# Reading a minibinder's interface with a polyketide cyclase

The surface this binder covers on the polyketide cyclase from Azospirillum combines one face of a helix with several neighboring loops, and it mixes aromatic rings, prolines and charged groups. The binder has 66 residues and meets this surface mainly through its second helix. All structures and binding effects here are predictions, and experiments might show something different.

Target sequence: MPLVTSTTLLPVPARRVWPLVRWDGAVGDWYPGAVSMTVDGTQKGALRRLRLYDGSPVVHRLEHVSRIENAYTYAVIDGPYPVADLLAQIRLGDDGDGRAALHWTATFHPLHDPEAEAERFVRDLYDAGMARLRGLLHP

Starting binder: HKMTRRESEELERALEAELRALQGDLAAVEASPSAHSLPGEARKAALAFYITYTKIKLRRTRRARR

Predicted structure:
């Protein structure tokens, strides 16, 4: 089962980042391709529904919220992606110098050969989201 | 709505044209003096995603015709 991790260091403290990346945060402002978003709850089983620019839906289900870290895990249960069983984690830390460290990790099952296509898609998806977040968080 | 063969072929051509335009845009950013700036890197990352996503839609369109 492939594992993709994207990590970025942001030039702002974690408290500035969390409102954008938390489960019920402004995820629709940076998630690649998203034009709108709704969230129907904040507990395990809650759904986050995104609509992409081409009309495609993406649906996340909240699986776990950490009690000790700024971190949560969600499943992608619907989307126009070349993967099944996509389980993702957002984890936000601080580097001790007032800069946020953001980690976006996924495991997934590729739907089609070659497996590298699915890995490139997830990596490109996460890298684009990270780049947009950086643009929104300029000092 | 179930697509006819004509409609599917028209969508395929539109996606191919979009892919060519995105690839051209990426090449232009890569060749620009600002390619390694923060805005340039953000633009390249966005284009990389849109290219990958468009390729996936194109493959899906082709598979659906079989």
């Amino acid at each position: 089962m492939p594992l993709v991790t994207s990590t970025t260091l942001l030039p702002v403290p974690a408290r500035r980042v969390w409102p954008l990346v938390r489960w019920d945060g402004a995820v629709g402002d940076w998630y690649p391709g998203a034009v709108s978003m709704t969230v129907d709850g904040t507990q395990k089983g809650a759904l986050r529904r995104l609509r992409l620019y081409d009309g495609s839906p993406v649906v996340h289900r909240l699986e776990h919220v950490s009690r000790i870290e700024n971190a949560y895990t969600y499943a992608v249960i619907d989307g126009p992606y070349p993967v099944a069983d996509l389980l993702a984690q957002i984890r936000l830390g601080d580097d001790g110098d007032g800069r946020a460290a953001l980690h976006w990790t996924a495991t997934f099952h590729p739907l089609h050969d070659p497996e590298a296509e699915a890995e490139r898609f997830v990596r490109d998806l996460y890298d684009a989201g990270m780049a947009r977040l950086r643009g929104l968080l300029h000092p | 709505h179930k697509m006819t063969r004509r409609e599917s072929e028209e969508l395929e051509r539109a996606l191919e044209a979009e892919l060519r335009a995105l690839q051209g845009d990426l090449a232009a950013v890569e060749a620009s003096p600002s390619a390694h700036s923060l805005p340039g890197e953000a633009r390249k990352a966005a284009l990389a995603f849109y290219i990958t996503y468009t390729k996936i839609k194109l493959r899906r369109t082709r598979r659906a015709r079989r």

Each variant is made from, and compared with, the reference: the best design so far, initially the starting binder.

## The aromatic center and its neighbors

Q: Binder F49 rests against target P32, F121, D124, L125 and A128. What does the swap F49->I do?

A: Computed binding goes down sharply, and the binder has no reliable placement. A short, branched side chain probably cannot cover the patch that the flat ring spans.

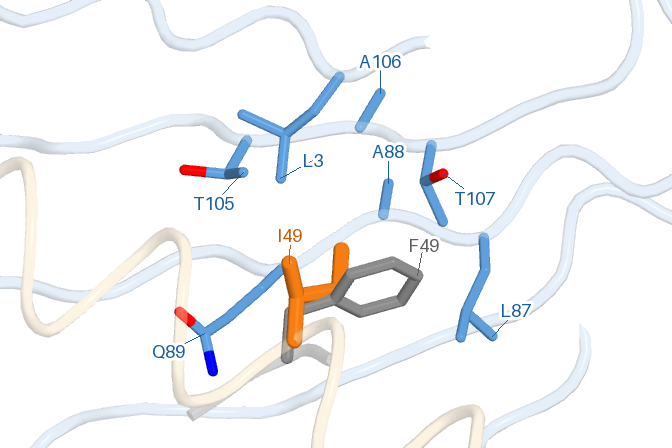
F49->I near target L87, Q89 and T105, with the reference laid onto the new pose; old side chain gray, new one orange, target residues blue. In every panel, a dashed line is a polar contact in that particular model; a bond that most other predictions lack is treated as absent in the text.

Q: Binder A45 grazes target D127, A128 and A131. Binder Y53 lies against target Y53, D54, P80 and F121 and hydrogen-bonds to D54 and S56, while binder K57 bonds to target Y53 and D54. How do A45->M, Y53->I and K57->R fare together?

A: Computed binding is about level, and the reference stays. The binder sits differently, with M45 on target D85, I53 on target Q89 and T105, and R57 forming a salt bridge to target E69 while touching the target's like-charged R91. The tie therefore says little about whether the original site tolerates these swaps.

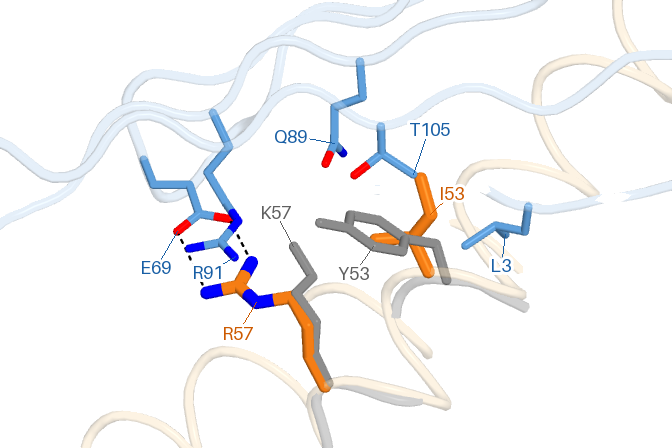
Y53->I and K57->R with target E69, Q89, R91 and T105, reference overlaid on the new pose.

## The two ends of the target helix

Q: Binder R59 leans on target E117 and forms a salt bridge with it. What follows from R59->K?

A: The predicted effect is strongly negative, with no dependable pose. Lysine keeps the charge, so arginine's reach or its broad hydrogen-bonding tip may be what matters.

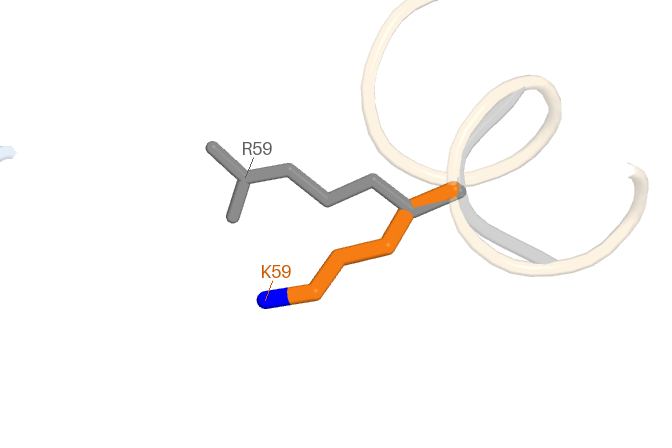
R59->K, reference overlaid on the new pose, with no target residue near enough to draw.

Q: What about R59->N, at the same contact with target E117?

A: Again computed binding falls steeply, and the binder's position is uncertain. Short, neutral asparagine cannot form a salt bridge, which fits a need for both reach and charge.

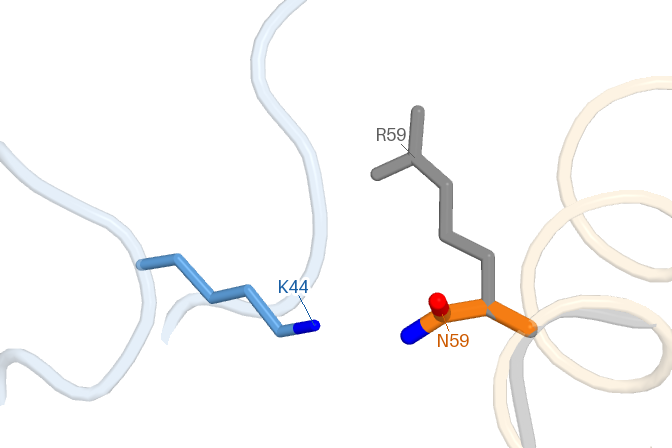
R59->N with target K44, reference overlaid on the new pose.

Q: Toward the other end, binder L38 sits against target R134 and H138. How does L38->Q compare?

A: Computed binding goes far down, and no clear arrangement emerges. Leucine probably covers the nonpolar parts of those side chains better than a polar amide can.

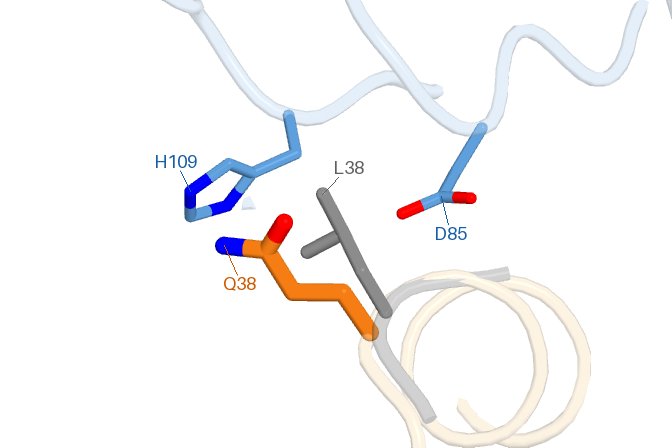
L38->Q with target D85 and H109, reference overlaid on the new pose.

## The loops around target Y53 and P82

Q: Binder K57 makes a hydrogen bond to target Y53 and a salt bridge to target D54. What does K57->R do alone?

A: It has a large negative predicted effect and leaves the pose unresolved. The bulkier tip may not fit where lysine's amine does. The earlier variant containing this swap held level, but with two other changes and in a different pose.

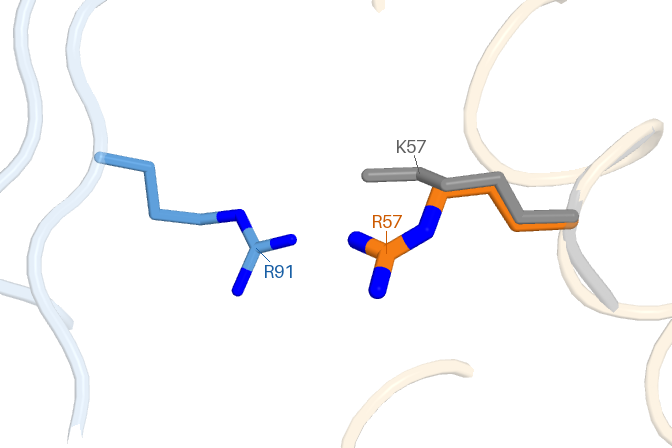
K57->R with target R91, reference overlaid on the new pose.

Q: Binder Y50 lies against target Y53. What happens with Y50->M?

A: Computed binding drops a long way, and the new contacts cannot be trusted. Flexible methionine may be a poor substitute for contact between two aromatic side chains.

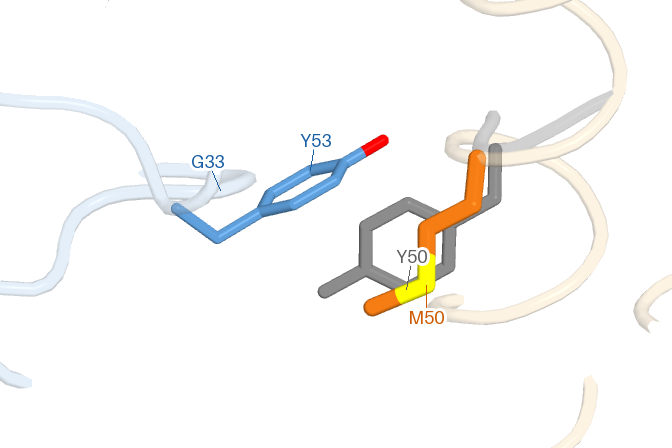
Y50->M with target G33 and Y53.

Q: Binder I56 touches target P82 and F121. What is the effect of I56->K?

A: The predicted effect is heavily negative, without a convincing pose. Placing a charge between two nonpolar rings likely strips it of water without offering a partner.

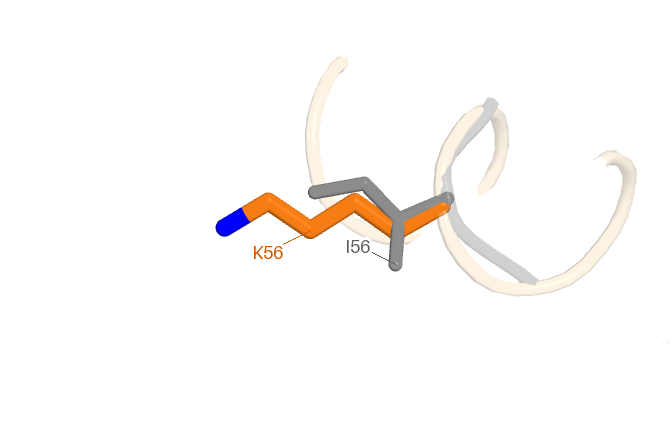
I56->K, reference overlaid on the new pose, with no target residue in drawing range.

Q: E18, on the binder's first helix, only brushes target Y53. How does E18->K fare?

A: Computed binding goes down, though less steeply, and placement is again doubtful. So faint a contact does not explain the loss.

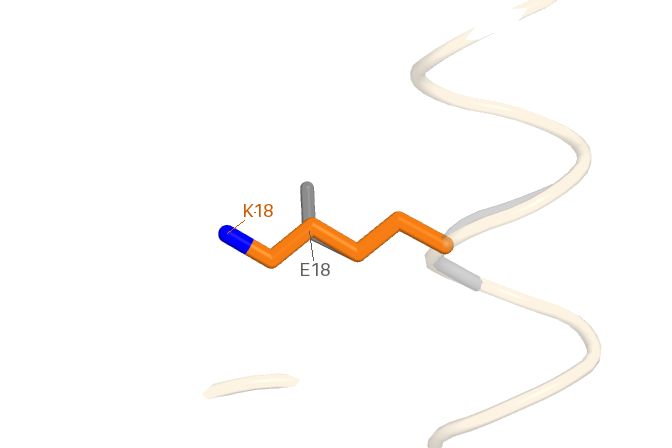
E18->K, reference overlaid on the new pose, with no target residue close enough to show.

Q: Returning to binder K57 and its bonds to target Y53 and D54, what does K57->N do?

A: Computed binding goes down greatly, with no settled pose. Asparagine lacks the charge and length to pair with target D54 as lysine does. Together with the arginine result, this suggests that the site selects for shape as well as charge.

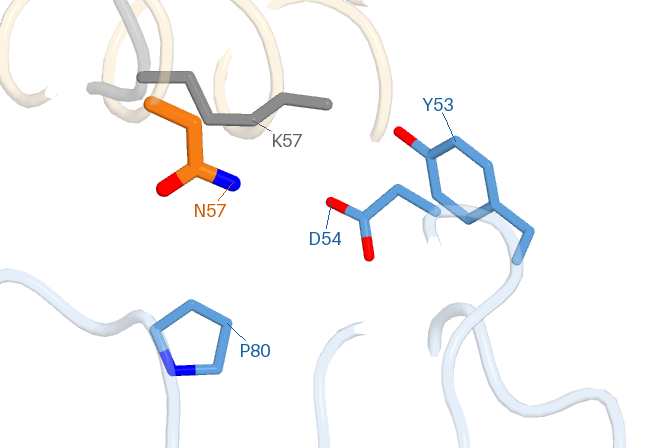
K57->N with target Y53, D54 and P80.

Q: Binder I56 still lies on target P82 and F121. What is the effect of I56->Y?

A: The predicted effect is strongly positive, and this variant becomes the reference. Binder Y56 keeps both partners and adds target P80 and Y81. Elsewhere, binder Y50 gains target G33, while binder L38 loses target R134 and binder F49 loses target A128. A large, uncharged ring probably fills this patch of prolines and aromatics more fully than isoleucine, without lysine's cost of burial.

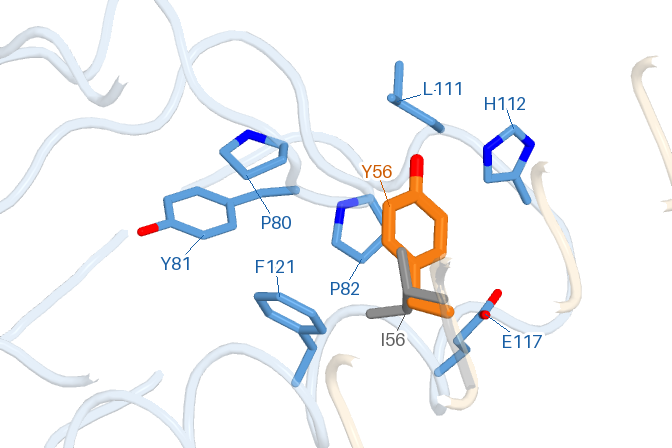
I56->Y with target P80, Y81, P82 and F121 among the residues drawn.

## The face of the target helix and the periphery

Q: Binder A48 makes only glancing contact with target D124. What follows from A48->R?

A: Computed binding goes up, so R48 joins Y56 in the reference. The arginine also scarcely meets target D124. Attraction between the opposite charges is possible, but the contacts do not account for the gain.

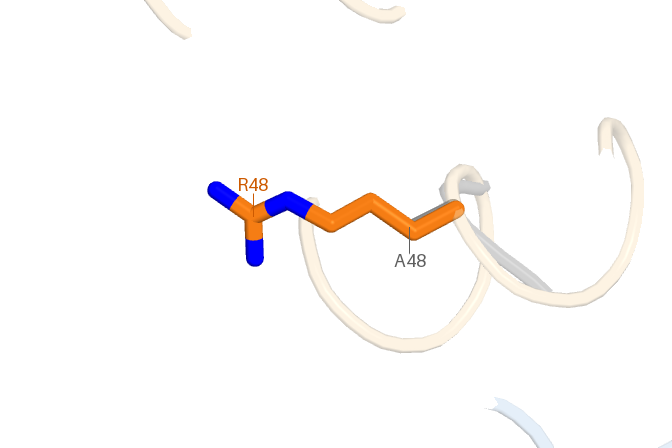
A48->R, with no target residue near enough to draw.

Q: Binder F49 now contacts target P32, F121, D124 and L125. How does F49->Y compare?

A: Computed binding goes down sharply. The binder shifts, leaving Y49 just skimming target L52 and P80. Binder A42 loses target A131, binder Y50 loses target G33, and binder Y53 loses its hydrogen bond to target S56. The added hydroxyl probably finds neither room nor a partner in the original niche.

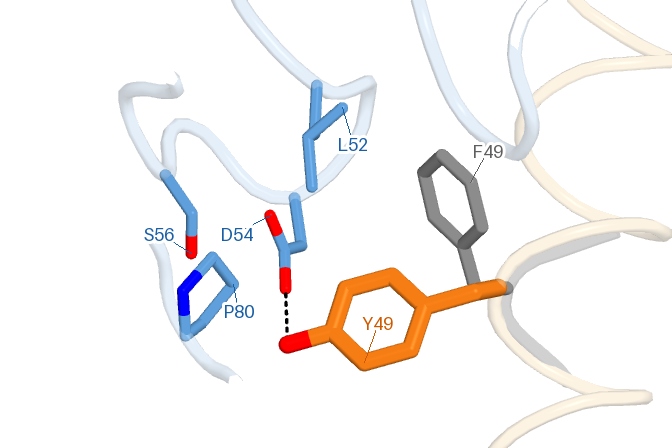
F49->Y with target L52, D54, S56 and P80, reference overlaid on the new pose.

Q: Starting from those same contacts of binder F49, what does F49->N do?

A: The predicted effect is large and negative, and the binder cannot be placed with confidence. Small, polar asparagine likely supplies too little nonpolar surface.

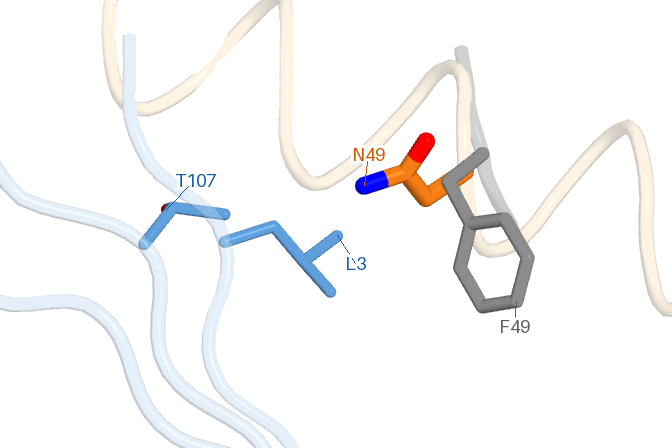
F49->N with target L3 and T107, reference overlaid on the new pose.

Q: Binder A42 touches target A131, while binder S8 and R65 have no lasting target contact. How do S8->L, A42->V and R65->L fare together?

A: Their predicted effect is positive, and all three enter the reference. Binder V42 still meets target A131, and neither leucine engages the target consistently. Valine may fit more snugly, or the leucines may favor the binder's helices, but no swap can be credited individually.

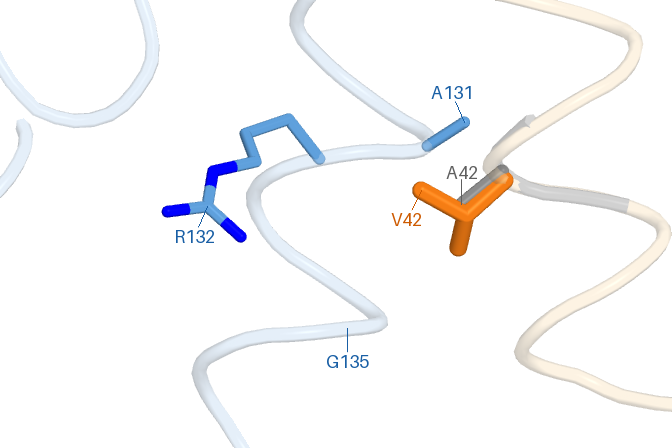
A42->V with target A131, R132 and G135.

Q: Binder E18 brushes target Y53, binder F49 contacts target P32, F121, D124, L125 and A128, and binder R63 rests on target H112. What comes of E18->I, F49->I and R63->A together?

A: Computed binding falls far below the reference, with no trustworthy pose. F49->I was damaging alone in the starting binder and is a plausible cause, but the three contributions cannot be separated here.

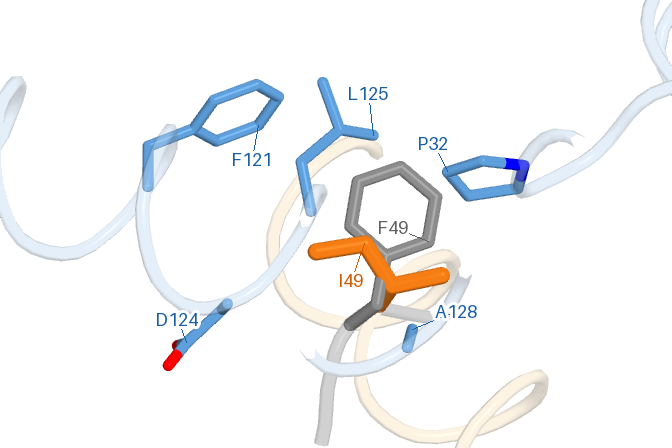
F49->I with target P32, F121, D124, L125 and A128.

## The whole interface

The best design carries S8->L, A42->V, A48->R, I56->Y and R65->L. Its computed binding is far above that of the starting binder, and its interface is predicted with confidence.

Final binder: HKMTRRELEELERALEAELRALQGDLAAVEASPSAHSLPGEVRKAALRFYITYTKYKLRRTRRALR

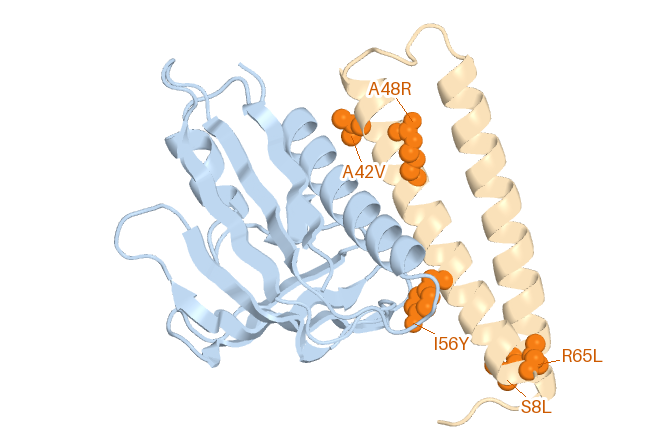
The final complex, target pale blue and binder pale orange, with side chains that differ from the start as orange spheres.

The predictions favor an aromatic center on the binder's second helix: phenylalanine at 49 against target P32, F121 and L125, tyrosine at 50 against target G33 and Y53, and tyrosine at 56 across target P80, Y81, P82 and F121. Binder T52 hydrogen-bonds to target D124, and binder Y53 to target D54 and S56, although neither is tested alone.

Around that center, they favor binder K57 for target D54, binder R59 for target E117, and nonpolar binder L38 near target R134. Arginine is preferred to alanine at binder position 48 for unclear reasons, while binder L8, V42 and L65 are supported only as a group.

They disfavor lysine at binder positions 18 and 56, glutamine at 38, asparagine at either salt bridge, and loss of the ring at 49 or 50. Even the conservative-looking swaps F49->Y, K57->R and R59->K each carry a large predicted cost when made alone, which suggests that this surface needs side chains matched in shape as well as chemistry.